The target was a BolA-like protein from Oomycota: MNVVTPAQLEAKIRQEIGAALVEAVELSDGCGSKFSLVVVHEGFEGQSLLERQRRVNDCLKEEMKQIHALQMKTWTPLQYKQKTQKKMPSSDTSELSREQ

The starting antibody Fv, numbered sequentially along its heavy (H:) and light (L:) chains, was: VH: QVQLVQSGAEVKKPGSSVKVSCKASGYTFTHYLIHWVRQAPGQGLEWIGVIDPQEDLTAYNQKFKGRATITADKSTSTAYMELSSLRSEDTAVYYCARLVPNKKNESVILGVWGQGTLVTVSS VL: QIQLTQSPSSLSASVGDRVTITCSASSSISYLYWYQQKPGKAPKAWIYKTSNLESGVPSRFSGSGSGTDYTLTISSLQPEDFATYYCQQRSQYYYTFGGGTKVEIK

Folding the sequences together gives this model.
């Protein structure tokens, strides 16, 4: 009940930031203490990397009380396409589906 | 003050190429994408493509893929759009544009426009 | 790609008239954007996120809509409102514009 999950992180980020795509992966074997995030948002355009990361951290302020390590990538859709070689869906879909 | 200043009007023959410049000032050039939009006489707006100057990433309207090349020079804060194999229907005003300053509105409206560059293609 | 169909393509109206311009999307979108363009000038950002006026836009302008159907309304047309109005949407980084609506003042 009190363990932070990937689904909780994804839902909160989508709701509060409005990101087109959010993927959270737990790195701590179910303990809820280490995560990797990919957040893709059109609204990151015009923001520095530091500003983008600050937005995500502020969004997760309560969850960060339990999280010991958080790695994040904060991309525009164009960056996501280049960095992953994947197509963005035209609407918000929750998964980074394989296109090959 | 945020500005996009474009190169001057050009007259070209069919089959040639044109390269339009767009010099940015008043902001951090690499923080915003530069979009290119054209407007043929008496016609609407048509999106050509975009560049991310930070990472040199481009995307194009499929209609122009293979003919349009968008580049950027970070050292001069200048974006370029080159259109090859020109035809009479490429006669248009070519604009570069950028989003309104990103505050918390997260708008994707193009609020900063260059003055436009008329490219005339005639034999 | 999402297509935007504006209607009418042109209209003529008197000062003081209420004017409504429509923009229909080929599939559902979250937000629509509007530009005003006067002859010989670059387009100006006018209405963002469907209903929000850009700075300096008179309060007689409004935007509304959802899903596929959107409108721009001028509650009392003024002589300075003659222009062509374009709707726009963005899918990720790809911009789509409507064909425009030319508003002429009698």

Every structure here was modeled, and every statement about binding is a prediction drawn from a computed interface score, not a measurement.

The first candidate carried H:L33→D in CDR-H1. In the starting design, which served as the reference, this leucine lay against target E45 and L78, and its backbone hydrogen-bonded to E45. The predicted effect was strongly negative, and no reliable pose emerged. Aspartate probably removed useful nonpolar surface beside L78 while placing a negative charge next to that of E45.

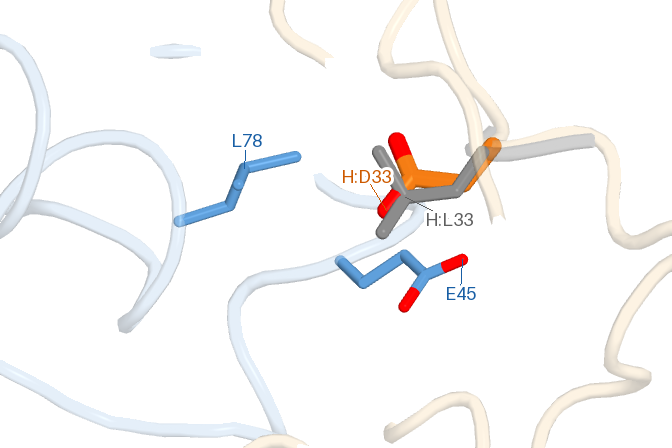
H:L33→D is overlaid on the reference pose, with the old side chain gray, the new one orange, and target E45 and L78 blue. Here and below, any dashes link polar atoms that lie close in one sampled model; the description keeps to bonds found in a majority of the models.

H:L33→Q + L:R90→Q replaced the same leucine along with a CDR-L3 arginine that formed a salt bridge with target E45. This candidate was far inferior by the score and could not be placed on the target with confidence. Glutamine is more polar than leucine and lacks the charge of arginine, so either mutation might have loosened the hold around E45.

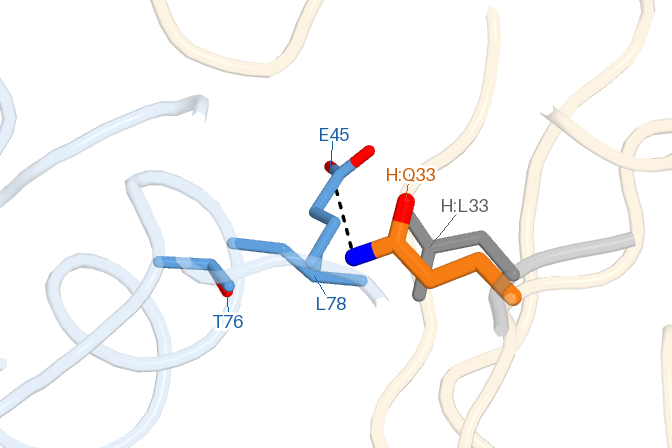
H:L33→Q is shown with target E45, T76 and L78.

In CDR-H2, H:E55→N changed a glutamate that hydrogen-bonded to target Q79 and paired with the charge of K83. The result was expected to be a much weaker binder, and its binding geometry was unresolved. Being shorter and neutral, asparagine could not preserve the salt bridge and may also have fallen short of Q79.

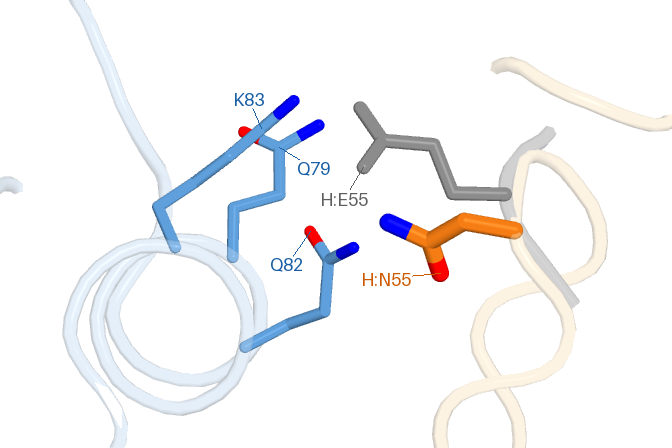
H:E55→N appears beside target Q79, Q82 and K83.

H:L33→K put a positive charge in place of the leucine that touched target E45 and L78. It was inferior to the reference by the score, with no dependable pose. The loss was less severe than with aspartate, perhaps because lysine offers a hydrocarbon stem and a charge compatible with E45. Even so, a branched, nonpolar side chain seemed to suit the surface beside L78 better.

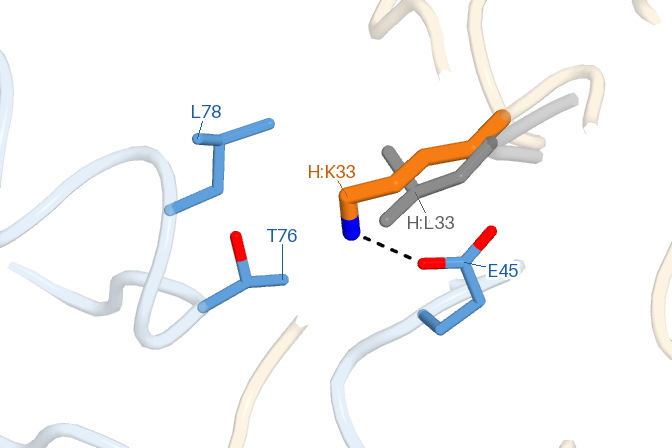
H:L33→K is drawn with target E45, T76 and L78.

The next candidate, H:E55→R, reversed the charge of the residue that engaged target Q79 and K83. Its predicted effect was strongly negative, and the model settled on no convincing complex. A likely reason was that attraction to K83 had become repulsion. Together with the asparagine variant, this suggested that the position needed an acidic side chain and that polarity alone was insufficient.

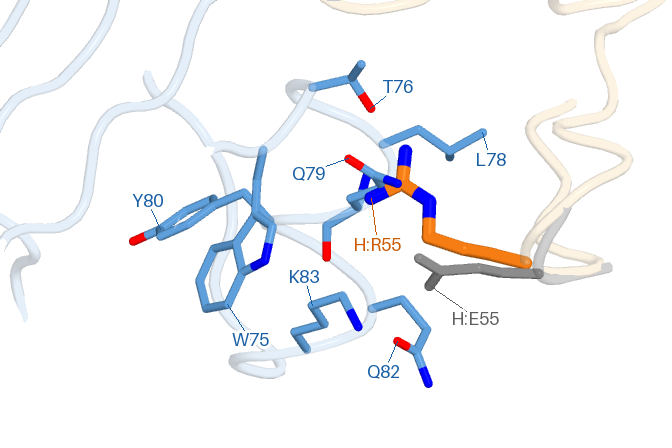
H:E55→R is overlaid on the reference pose near target L78, Q79, Q82 and K83.

H:L57→R altered a CDR-H2 leucine that rested on L78, Q79 and Q82 of a target helix. By the score, the candidate was far inferior, and its contacts could not be established. Arginine may have fitted poorly against this helical face, while also bringing a positive charge toward target K81 and K83.

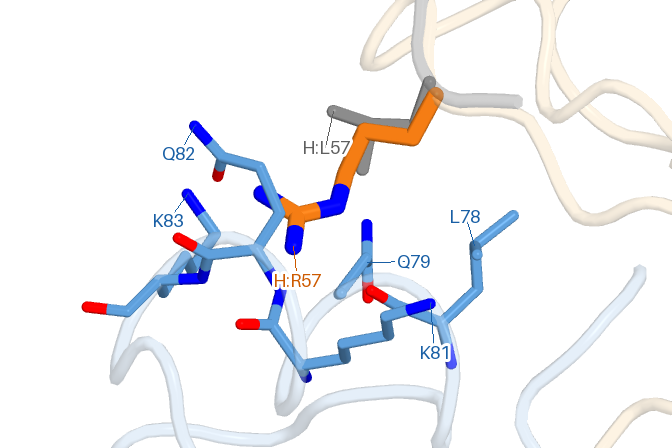
H:L57→R is overlaid on the reference pose with target L78, Q79, K81, Q82 and K83.

One position along, H:T58→W enlarged a threonine that only grazed target L78. A weaker binder was predicted, without a trustworthy pose. So light an original contact explained little, but the large indole ring may have crowded the interface or disturbed the shape of CDR-H2. A residue that makes little contact does not necessarily have room to grow.

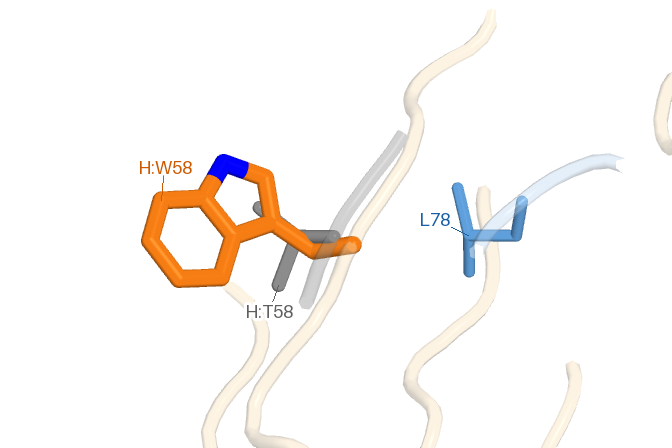
H:T58→W is overlaid on the reference pose beside target L78.

H:Y32→S + H:L57→S shortened two side chains: the CDR-H1 tyrosine that covered target G46, and the leucine that met L78, Q79 and Q82. The predicted effect was large and negative, and the binding mode was left uncertain. Small, polar serines probably could not replace the lost packing surface, although the share due to each mutation was unknown.

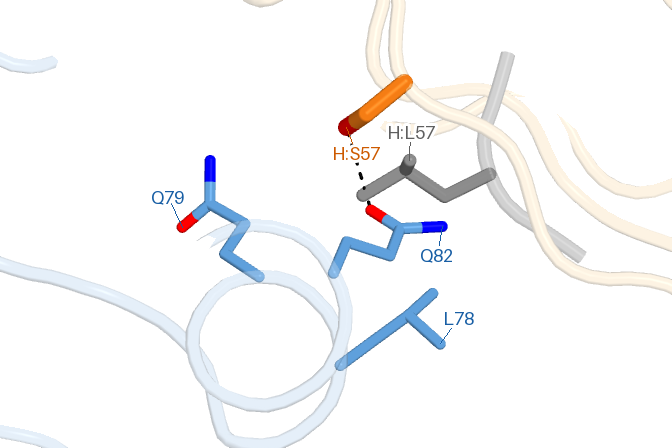
H:L57→S is shown facing target L78, Q79 and Q82.

H:L110→K + L:Q92→D changed both CDR3 loops. H:L110 had no consistent contact with the target. L:Q92 touched target P77 and M88, hydrogen-bonded to the backbones of M88 and P89, and used its own backbone to bond to E42. The score was essentially unchanged, so the reference was kept. In a shifted pose, L:D92 retained only the packing against M88. H:H31 gained packing with G46 and H:Y32 with E45, while H:L99 left E45 and H:N102 lost its hydrogen bonds. The gains and losses may have offset one another.

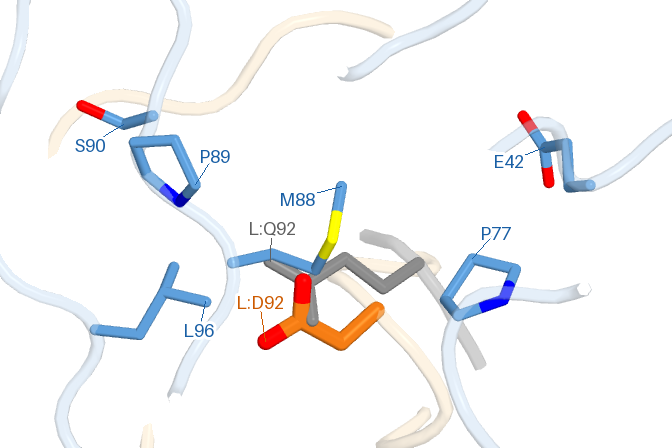
L:Q92→D appears among target E42, P77, M88 and P89.

In CDR-H3, H:N102→P replaced an asparagine that hydrogen-bonded to the backbones of target G43 and E45. The predicted effect was neutral, and the mutation was not retained. The pose moved, leaving the proline against target G46 and Q47. Proline cannot donate hydrogen bonds, so its new packing plausibly made up for those of asparagine.

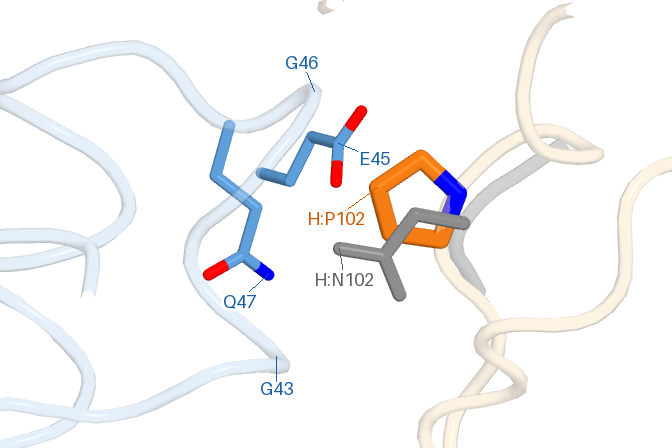
H:N102→P is drawn with target G43, E45, G46 and Q47.

H:D52→Y exchanged a CDR-H2 aspartate that lay at the very edge of contact with target L78 and Q79. This candidate was expected to bind much more weakly and yielded no credible pose. The sparse contacts did not account for so large a loss. Tyrosine may have been too bulky, or the aspartate may have helped to shape its loop.

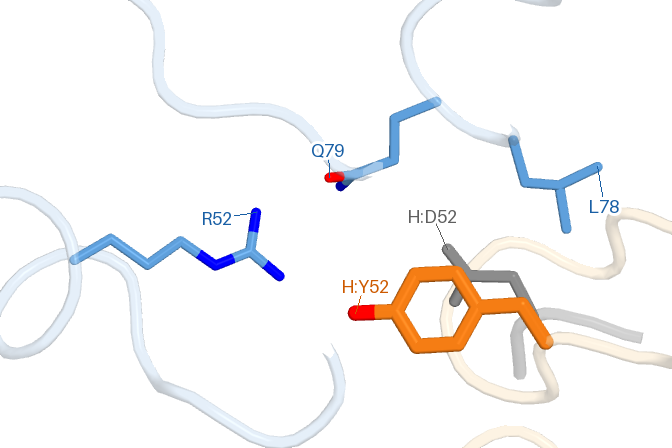
H:D52→Y is shown near target R52, L78 and Q79.

H:E106→Y + L:Q92→D combined a CDR-H3 mutation with the earlier replacement of the glutamine beside target E42, P77, M88 and P89. H:E106 leaned on target H41, hydrogen-bonded to it and formed a salt bridge with target R55. The pair proved far inferior by the score, with no well-defined complex. Because L:Q92→D had been tolerated in another pairing, a poor fit of the aromatic ring was the likelier cause, though it was not tested alone.

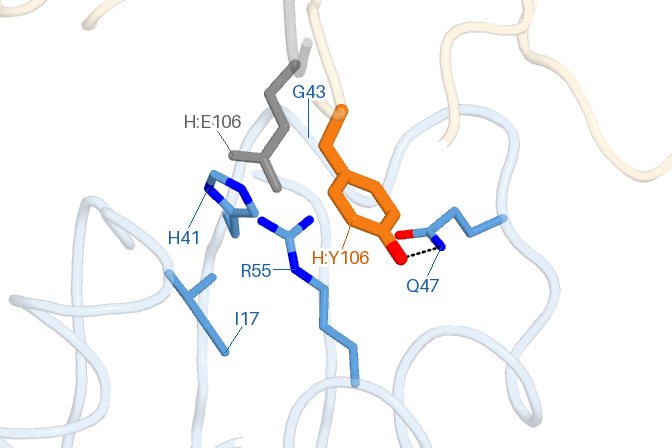
H:E106→Y appears with target H41, G43, Q47 and R55.

H:L99→E + L:Y93→N changed a CDR-H3 leucine that touched target E45 and a CDR-L3 tyrosine that lay across P77, L78 and K81, hydrogen-bonding to K81. The predicted effect was strongly negative, and no pose could be trusted. The new glutamate may have repelled E45, and asparagine may have been too small and polar to cover P77 and L78. The two explanations could not be separated.

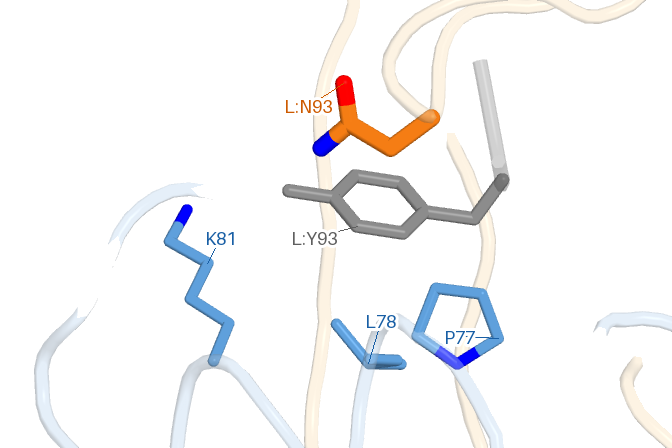
L:Y93→N is overlaid on the reference pose with target P77, L78 and K81.

H:L99→K gave the leucine position beside target E45 a positive charge. This candidate was superior by the score and became the reference. Lysine still lay against E45, but the pose shifted: H:H31 gained packing with G46 and H:Y32 with E45, while H:E106 lost its packing with H41 and L:Q92 with P77. Lysine probably preserved a hydrocarbon contact while complementing the nearby negative charge, although this model showed no salt bridge between it and E45.

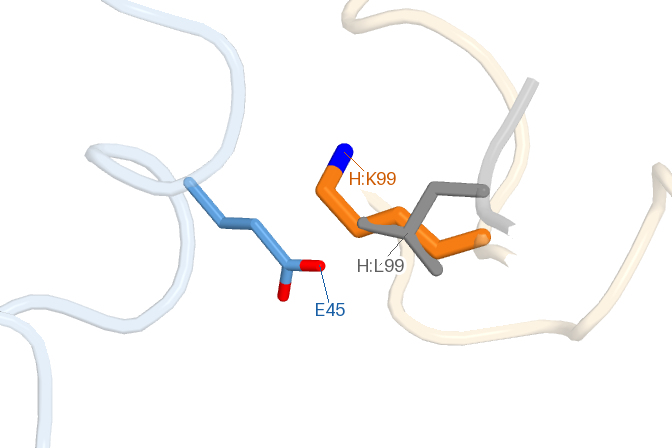
H:L99→K is shown beside target E45.

With H:K99 in place, H:V108→G removed a CDR-H3 side chain that touched target E42. Predicted binding stayed about level, and valine was kept. Glycine made no lasting contact, and as the pose adjusted, H:E106 lost its bonds to target H41 and R55, and L:R90 its packing with E42. Meanwhile H:K99 formed a salt bridge with E45 and L:Q92 returned to P77, which may have balanced those losses.

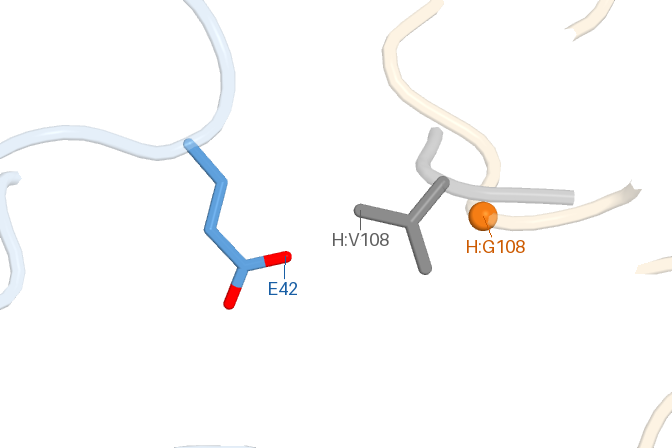
H:V108→G is drawn next to target E42.

H:E106→P + L:Q92→D was built on the same reference. There, the glutamate bonded to target H41 and R55 and touched G43, while the glutamine rested on M88 and hydrogen-bonded to its backbone. The candidate was expected to be a stronger binder, and both mutations were carried forward. In the altered pose, proline kept only the G43 contact, and aspartate merely brushed target K81 and K87. Elsewhere, H:L33 gained packing with L78 and H:N102 with G43, and the backbone of H:T58 bonded to Q82. H:L57 lost its packing with L78, L:R90 its packing with E42, and L:Y93 its hydrogen bond to K81. The mutated residues' own contacts did not explain the gain. Proline may have favored a better-seated CDR-H3, but neither mutation could be credited alone.

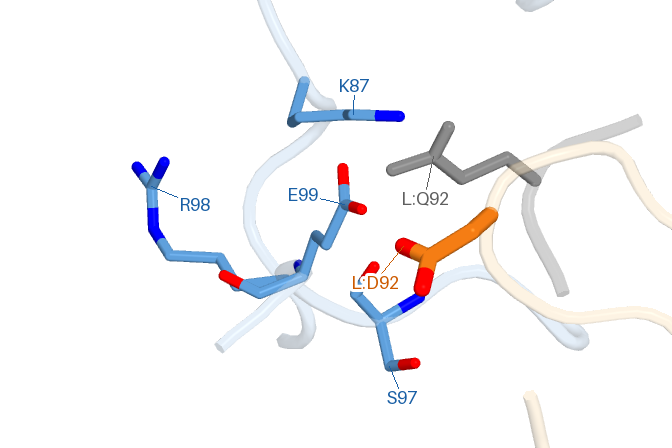
L:Q92→D is shown with the earlier binder overlaid on the new pose, near target K87, S97, R98 and E99.

L:Y93→M then replaced the CDR-L3 tyrosine, which in the new reference touched target P77 and K81. The predicted effect was positive, making this candidate the reference. Methionine kept both contacts and also reached L78 and M88, although H:D52 lost a hydrogen bond to Q79. Its flexible, nonpolar chain probably followed this largely hydrophobic patch more closely than a rigid ring could.

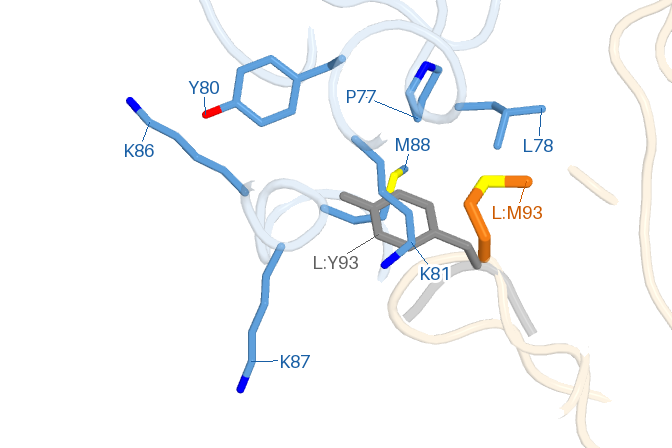
L:Y93→M appears among target P77, L78, K81 and M88.

In CDR-L1, L:Y31→I changed a tyrosine that lay against target S97. The score hardly distinguished this candidate from the reference, so tyrosine stayed. Isoleucine touched the target's D92 instead, apparently trading one contact for another of similar worth.

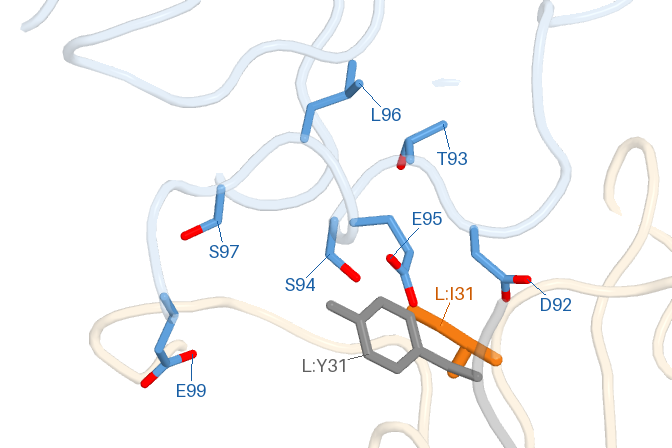
L:Y31→I is drawn with the target's D92, T93, L96 and S97.

The best design overall carried H:L99→K + H:E106→P + L:Q92→D + L:Y93→M. It was far superior to the starting design by the score, and its interface was modeled with confidence. Its sequence was: VH: QVQLVQSGAEVKKPGSSVKVSCKASGYTFTHYLIHWVRQAPGQGLEWIGVIDPQEDLTAYNQKFKGRATITADKSTSTAYMELSSLRSEDTAVYYCARKVPNKKNPSVILGVWGQGTLVTVSS VL: QIQLTQSPSSLSASVGDRVTITCSASSSISYLYWYQQKPGKAPKAWIYKTSNLESGVPSRFSGSGSGTDYTLTISSLQPEDFATYYCQQRSDMYYTFGGGTKVEIK

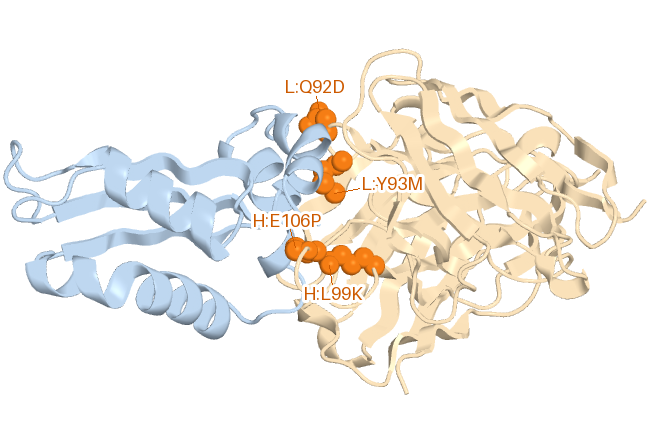
The whole final complex is shown with the target pale blue, the binder pale orange, and the side chains that differ from the start as orange spheres.

Taken together, the predictions favored a binder that held two neighboring regions of the target. The first was the acidic stretch from E42 into the loop around E45 and G46. CDR-H1 met it through backbone hydrogen bonds from H:H31 and H:L33 and packing by H:Y32. Positive side chains suited it at H:K99, against E45, and at L:R90, which paired with E42 in the final model. That preference did not extend to H:L33, where a nonpolar side chain spanning E45 and L78 was favored.

The second region was the helix from P77 to K83, together with M88. Here the predictions favored hydrophobic side chains at H:L57 and L:M93, an acid at H:E55 to pair with K83, and small residues at H:D52 and H:T58. L:D92 formed a salt bridge with K81 in the final model, but its benefit was seen only alongside H:P106, which rested on E42 and G43.

The substitutions tried at H:N102, H:V108 and L:Y31 made little predicted difference. What the predictions disfavored was charge at H:L33 or H:L57, loss of the acid at H:E55, and bulky aromatic rings at H:D52, H:T58 and probably position H:106. Paired mutations also cautioned against adding an acid beside target E45 or swapping the main packing residues for small polar ones.